# Nanobody design against a bacterial core-binding domain

The target is a bacterial core-binding (CB) domain-containing protein.

Target sequence: MSPTELERYHRLYELHLTNLTLQGKRPATIDAYSRAVRRISEFFDRSPDTLSTTDLKNFFASLISTHSWSTVKLDRSGLQFFYCHTLNY

Starting nanobody, numbered sequentially like the target: DVQLVESGGGVVQPGGSLRLSCVASGYDIRDLSMGWYRQAPGKEREKVAHILVNGVQNYADSAKGRFTISRDESKNTVYLQMNSLRPEDTAAYYCRAADFPRFRLYWGQGTLVTVSS

Predicted structure:
Amino acid sequence: MSPTELERYHRLYELHLTNLTLQGKRPATIDAYSRAVRRISEFFDRSPDTLSTTDLKNFFASLISTHSWSTVKLDRSGLQFFYCHTLNY
Amino acid sequence: DVQLVESGGGVVQPGGSLRLSCVASGYDIRDLSMGWYRQAPGKEREKVAHILVNGVQNYADSAKGRFTISRDESKNTVYLQMNSLRPEDTAAYYCRAADFPRFRLYWGQGTLVTVSS
Repeated sequence: MSPTELERYHRLYELHLTNLTLQGKRPATIDAYSRAVRRISEFFDRSPDTLSTTDLKNFFASLISTHSWSTVKLDRSGLQFFYCHTLNY
Repeated sequence: DVQLVESGGGVVQPGGSLRLSCVASGYDIRDLSMGWYRQAPGKEREKVAHILVNGVQNYADSAKGRFTISRDESKNTVYLQMNSLRPEDTAAYYCRAADFPRFRLYWGQGTLVTVSS
């Protein structure tokens, strides 16, 4: 990840936290949904706004093989929240 | 601050092998996402491979099956084993450490790899 991309990722991550708080999410939900964004970004070494639908499918295929179904569901929900509310997708 | 020193670059014939090393100081590599990037003349710097804090390895398509990233935590060192080298692998290779929780990147000065007959 380049310095410019990392700075953009940092800003988007902080917006994600703000949007979670503004929608009244509980602390446990904020923690789980923020971890979802960190996990996918670190997995690809890329900001989540740069990921394609194919990238997301590949990420979840890997996650299913390495994590519990409850973790997979939380990561899916957290990423759906991020793309919908922070990136307006 | 993290300091990174790469070594192991050189001139090699096509089909040859090289092992790059990156010695980190100032931080434990177990707490960093470590990676190798390369930049050929006139091209943008591109990721070759990275290893996550949890030890998961990811490779660019151009590196899969030929390159292996690894780390030796006792030596605070990251390696790139490059096999079946091709002329298009000619580049400056950079070690990169990422502290994602703190949103910080650290770069080495690079080591030159030349693949020519």

All structures and binding outcomes here are computational predictions, plausible estimates rather than measured results.

1. Binder H50 hydrogen-bonds to the backbone of target E42 and F43, R96 forms a salt bridge with target D45, F103 packs against target L6, Y9, H10 and Y13, and R104 grazes target L6. What do H50I, R96V, F103S and R104M do together? The mutant ranks far below the starting design, which remains the incumbent, and no reliable complex emerges. Giving up hydrogen bonds, a charge pair and an aromatic ring at once is probably too much.

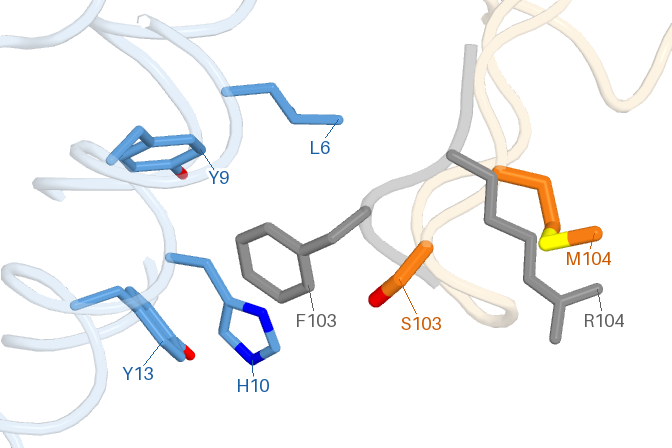
F103S and R104M, laid onto the earlier pose near target L6, Y9, H10 and Y13, with old side chains gray, new ones orange and target residues blue. These views use one predicted model apiece and draw its polar contacts as dashes; the discussion ignores those that don't recur across predictions.

2. Binder L52, in CDR2, rests against target E42 and F43. How does L52E fare? Predicted affinity decreases, and the binding mode becomes uncertain. Glutamate would trade nonpolar packing for a negative charge beside target E42, and apparently nothing in this design offsets the cost.

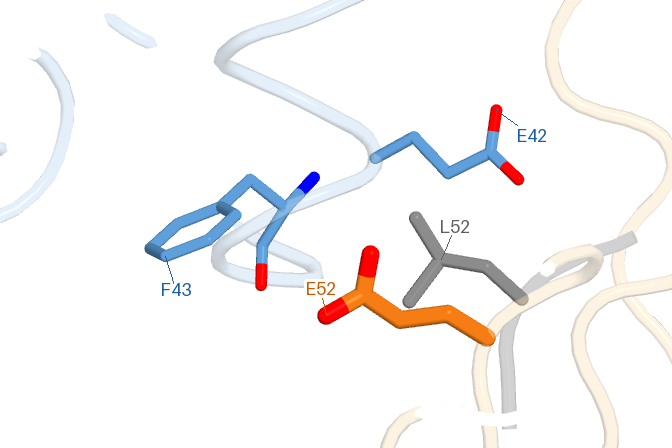
L52E beside target E42 and F43.

3. Binder N58 hydrogen-bonds to the backbone of target F43. In CDR3, F100 packs against target M1, L6 and E42, F103 against the helix from L6 to Y13, and L105 against target P3 and L6. What follows from N58Y, F100L, F103Y and L105I? The set is predicted to impair binding severely, and the model cannot place the nanobody with confidence. The CDR3 substitutions keep much of their hydrophobic character, so shape may matter, but none is tested separately.

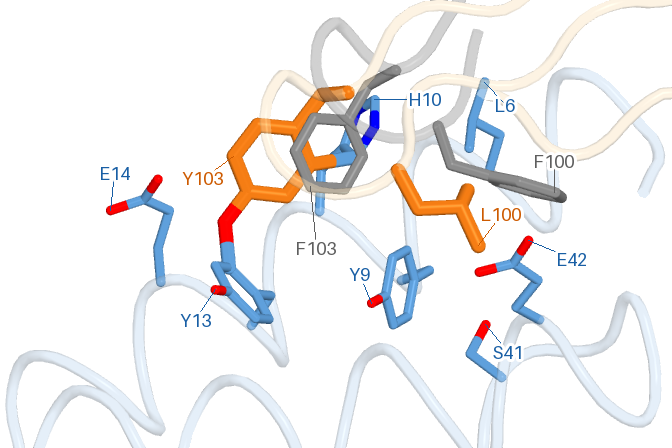
F103Y and F100L with target L6, Y9, H10, Y13 and E42.

4. Binder L52 and N58 meet the target around F43, R96 pairs with target D45, and F103 covers target Y9 and its neighbors. What about L52H, N58D, R96M and F103L? This mutant scores far below the incumbent, with no dependable pose. It removes a positive charge and adds a negative one near the target's acidic E42 and D45, which may hurt alongside the lost aromatic packing.

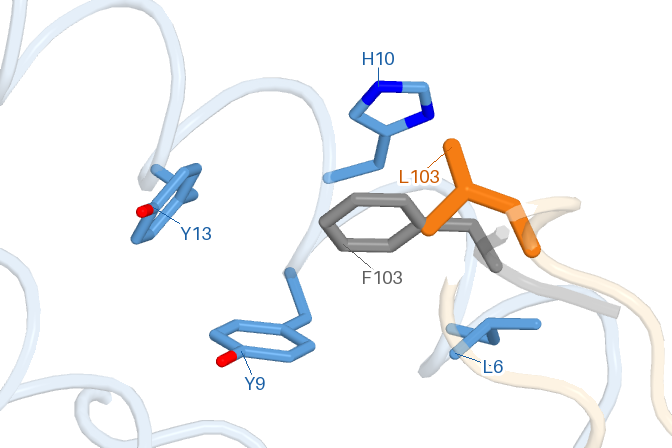
F103L, laid onto the earlier pose near target L6, Y9, H10 and Y13.

5. The ring of binder F100 lies against target M1, L6 and E42. What is the effect of F100E? Predicted affinity decreases sharply, and the docking is unresolved. This lone substitution points directly to position 100 as sensitive. A carboxylate probably replaces the ring's packing poorly and is repelled by target E42.

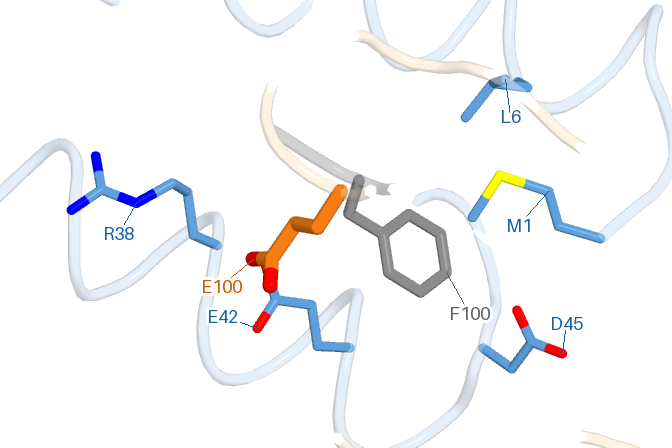
F100E, laid onto the earlier pose near target M1, L6, E42 and D45.

6. Binder L52 touches target E42 and F43, while F100, F103 and L105 all contact target L6 and residues around it. How do L52F, F100I, F103N and L105F compare? Together they are expected to hurt a great deal, and they yield no trustworthy complex. New rings at 52 and 105 seemingly cannot stand in for those removed at 100 and 103.

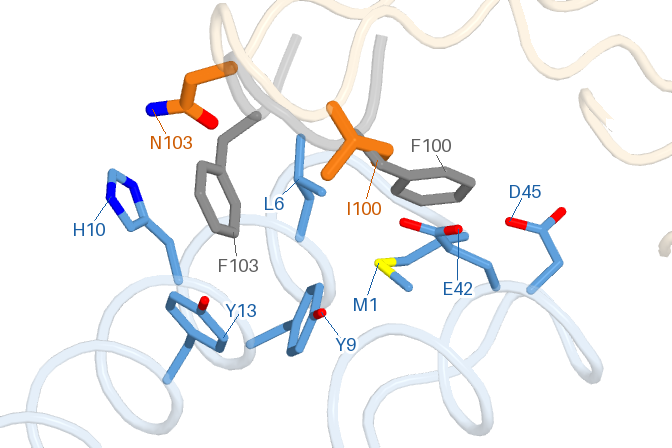
F100I and F103N, laid onto the earlier pose near target L6, Y9, H10 and E42.

7. Binder L52 and F100 both pack against target E42. What happens when L52E is paired with F100Y? The mutant ranks lower than the incumbent, still the starting design, and its pose is uncertain. Tyrosine keeps the ring and offers a hydroxyl, but here that does not appear to make up for the acid at 52.

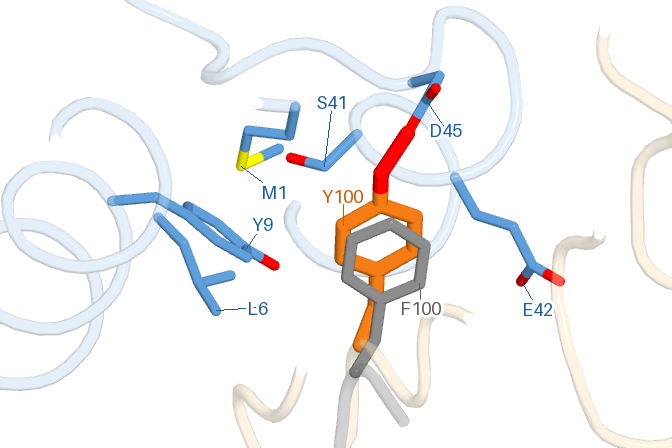
F100Y among target M1, L6, Y9, S41, E42 and D45.

8. Neither binder S33, in CDR1, nor V53, in CDR2, touches the target consistently. What do S33T and V53E bring? The pair is predicted to improve binding, and this mutant becomes the incumbent. The new side chains also lack lasting contacts, but binder framework residue K47 gains a salt bridge with target D45. The benefit may be indirect, and the contacts do not show which substitution supplies it.

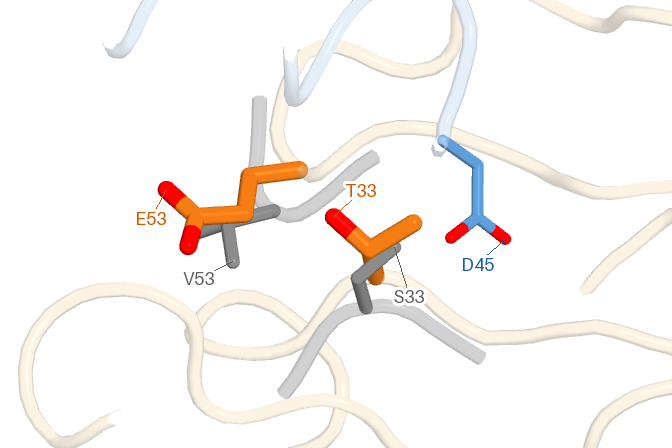
V53E and S33T, shown with target D45.

9. Binder F103 still lies against target L6, Y9, H10 and Y13. How does F103K rank? It scores far below the new incumbent, and the model settles on no clear pose. A long, flexible, charged side chain is probably a poor match for this largely aromatic and nonpolar helix face.

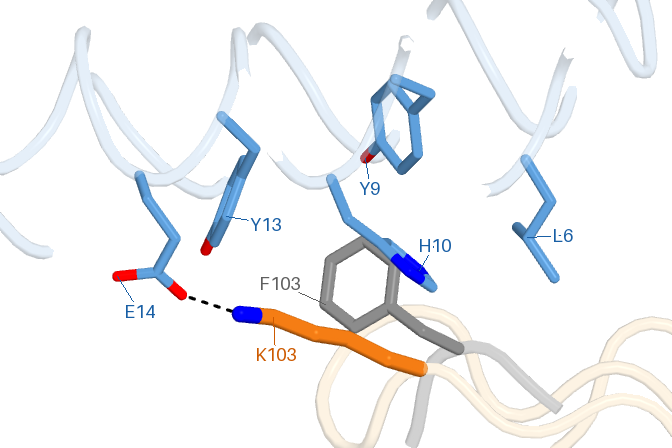
F103K near target L6, Y9, H10, Y13 and E14.

10. Binder N58 now only brushes target F43, while F103 keeps its place on target L6, Y9, H10 and Y13. What comes of N58Y with F103S? Predicted affinity decreases greatly, and no convincing complex forms. In this setting, shrinking residue 103 may remove packing that nothing else replaces, though the part played by N58Y cannot be separated out.

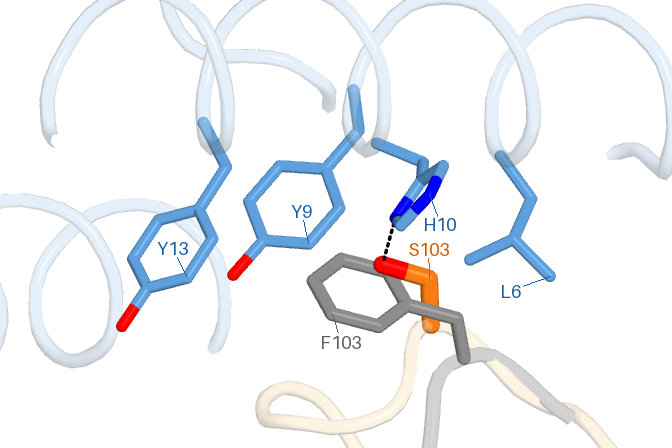
F103S near target L6, Y9, H10 and Y13.

11. Binder L52 packs against target E42 and F43, F100 against target M1, L6, E42 and D45, and F103 against the helix bearing Y9, while P101 has no stable partner. What do L52E, F100Y, P101R and F103S do as a group? The mutant ranks higher, and all four substitutions are carried forward. The nanobody shifts on the target, and binder K47 loses its contacts with target F44 and D45. Binder Y100 now packs against target Y9, R38, S41 and E42, hydrogen-bonding to target D45 through its side chain and to Y9 through a backbone contact. Binder S103 sits against target L6, Y9 and H10 and hydrogen-bonds to H10. Binder E52 and R101 rest on target E42 and R38, respectively, despite the like charges. L52E, F100Y and F103S all appeared in lower-ranking mutants, so their value probably depends on the new pose. Removing the proline may let CDR3 reach it, but P101R is not tested alone.

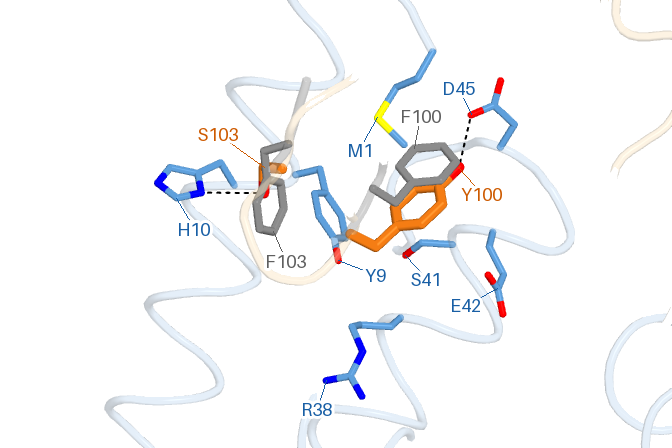
F100Y and F103S with target Y9, H10, R38, S41, E42 and D45.

12. Binder E52 lies against target E42, Y100 hydrogen-bonds to target Y9 and D45, R102 skims target H10, and L105 packs against target L6. What is the result of E52Y, Y100F, R102F and L105Y? They are predicted to impair binding heavily and leave the pose undetermined. Phenylalanine lacks the hydroxyl to bond with target D45, and the added rings elsewhere may crowd the interface.

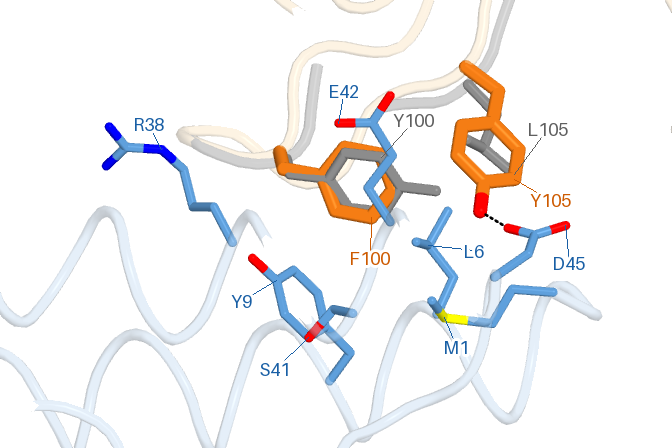
Y100F and L105Y with target M1, L6, Y9, E42 and D45.

13. Binder N54, in CDR2, hydrogen-bonds to target H67. How does N54D change things? Predicted affinity increases, making this mutant the incumbent. Aspartate keeps the bond to target H67 and adds a salt bridge with target R39. Next door, binder E53 gains a salt bridge with target R38, though it also approaches the like charge of target E42. The likely advantage is a side chain of nearly the same shape whose charge complements the target's arginines.

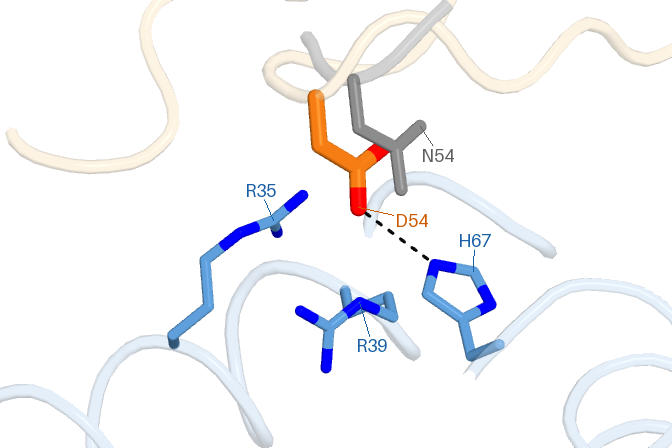
N54D with target R35, R39 and H67.

14. Binder T33 now hydrogen-bonds to target E42, V56 packs against target T66 and H67, Y100 lies among target Y9, R38, S41 and E42, and R101 leans on target R38. What do T33V, V56L, Y100R and R101G achieve? The mutant ranks far lower and cannot be docked reliably. Valine lacks threonine's hydroxyl, while arginine at 100 swaps a well-connected ring for a positive charge near target R38. Either could contribute.

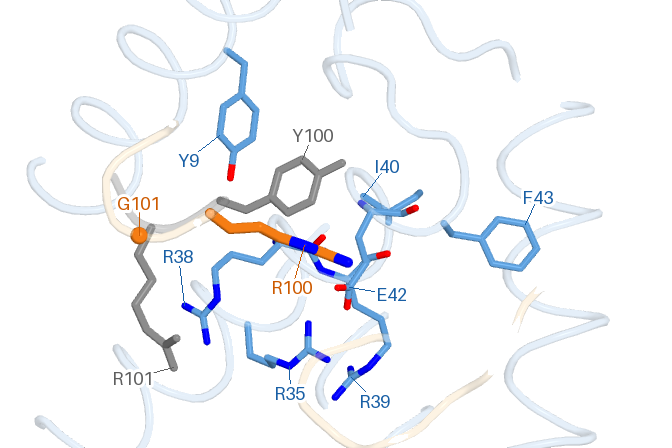
Y100R and R101G, laid onto the earlier pose near target Y9, R38, R39 and E42.

15. Binder E52 sits by target E42, E53 forms salt bridges with target R35 and R38, R101 packs against target R38, and R102 only just reaches target H10. How do E52R, E53R, R101I and R102W fare? The combination is expected to hurt badly, and it gives no credible pose. Although E52R and R101I would remove like-charge pairings, E53R would turn attraction to the target's arginines into repulsion, which may outweigh any relief.

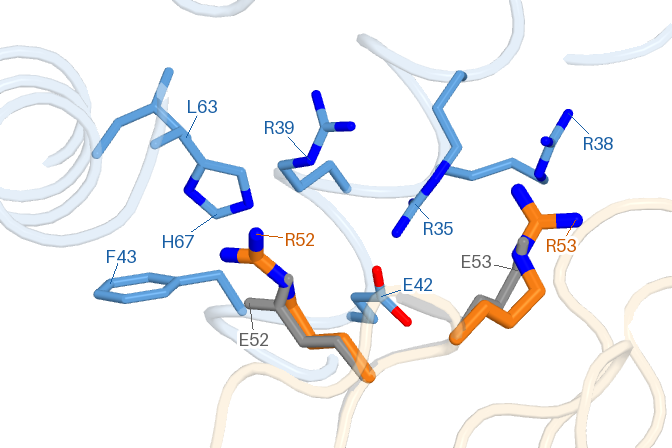
E52R and E53R, laid onto the earlier pose near target R35, R38, R39 and E42.

16. Binder V56 rests on target T66 and H67, N58 has only a marginal contact with target F43, and D31 and A98 have no regular partners. What follows from D31E, V56T, N58Y and A98M? This mutant scores above the incumbent and replaces it. Binder T56 keeps valine's packing and adds a hydrogen bond to target H67, Y58 packs against target F43, and M98 takes over contact with target L6 from binder L105. Binder E53 gains a backbone hydrogen bond with target E42, while E31 stays clear of the target. Better coverage of the site's edges probably helps, though the credit cannot be divided. N58Y appeared in lower-ranking mutants before the pose shifted, so its worth may depend on context.

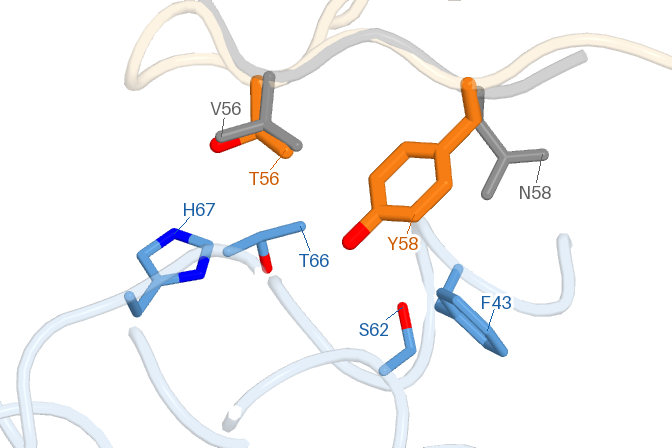
V56T and N58Y with target F43, S62, T66 and H67.

17. Binder S103 packs against target L6, Y9 and H10 and hydrogen-bonds to H10. What does S103H do? It is predicted to impair binding greatly, so serine stays. Histidine retains the bond to target H10 and reaches target Y13 and E14, but leaves L6. Elsewhere, binder T33 loses its hydrogen bond to target E42 and E52 moves off that residue, while binder K47 and H50 pick up contacts around it. The larger side chain probably nudges the nanobody out of its favored position, a cost the new contacts do not repay.

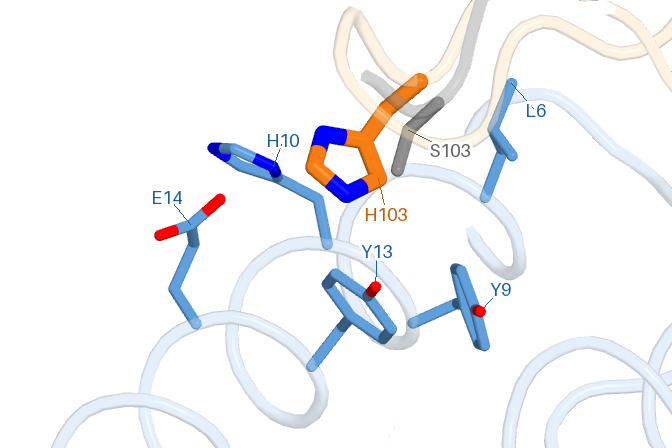
S103H with target L6, Y9, H10, Y13 and E14.

18. Binder D54 engages target R39 and H67, Y100 hydrogen-bonds to target Y9 and D45, R101 lies against target R38, and R102 grazes target H10. What about D54I, Y100F, R101P and R102K? Predicted affinity decreases steeply, with no well-defined complex. Isoleucine cannot make aspartate's polar contacts, and restoring the original phenylalanine and proline may undo the CDR3 arrangement that supports the shifted pose.

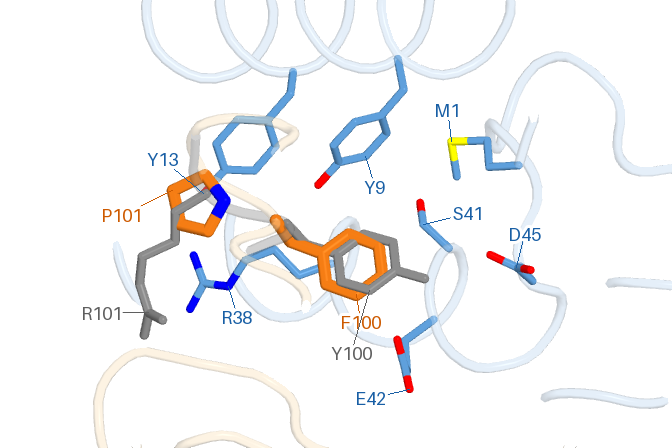
Y100F and R101P with target Y9, R38, S41, E42 and D45.

19. Binder M98 packs against target L6, S103 hydrogen-bonds to target H10, R102 brushes that same histidine, and L105 lightly touches target M1 and L6. How do M98L, R102L, S103E and L105Y compare? The mutant scores far below the incumbent, and its placement is unclear. Glutamate may be too large for position 103 in this pose, as histidine seems to be, but the other substitutions could share the blame.

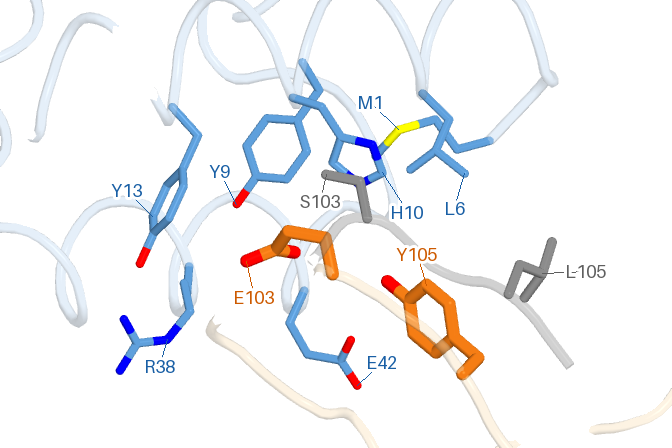
S103E and L105Y with target M1, L6, Y9 and H10.

The best design overall is mutant 16, which carries D31E, S33T, L52E, V53E, N54D, V56T, N58Y, A98M, F100Y, P101R and F103S. It ranks far higher than the starting nanobody, and its interface is predicted with confidence.

Final sequence: DVQLVESGGGVVQPGGSLRLSCVASGYDIRELTMGWYRQAPGKEREKVAHIEEDGTQYYADSAKGRFTISRDESKNTVYLQMNSLRPEDTAAYYCRAMDYRRSRLYWGQGTLVTVSS

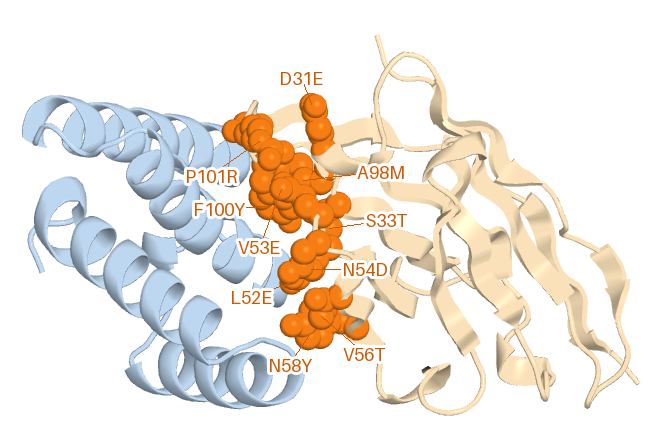
The final complex, with the target pale blue, the binder pale orange and side chains that differ from the start as orange spheres.

At the center of this site, the predictions favor a tyrosine at binder position 100, packing among target Y9, R38, S41 and E42 and hydrogen-bonding to D45. Binder R96 also pairs with target D45, and T33 offers a hydroxyl to target E42. In CDR2 they favor acids at 53 and 54 facing target R38 and R39, with the aspartate at 54 the best-isolated gain. The edges suit a threonine at 56 against target T66 and H67, an aromatic at 58 on target F43, and a methionine at 98 on target L6, although these arrive together. In the final pose, position 103 suits a small polar side chain that hydrogen-bonds to target H10.

The predictions disfavor a charge at 100, lysine or histidine at 103 in the designs where they are tried, and combinations that strip the acids from 53 or 54. Binder E52 and R101 are tolerated beside like charges, but are not shown to help individually. Because substitutions that accompany a drop in one setting can belong to a gain in another, the predictions favor choosing positions 52, 100, 101 and 103 as a set.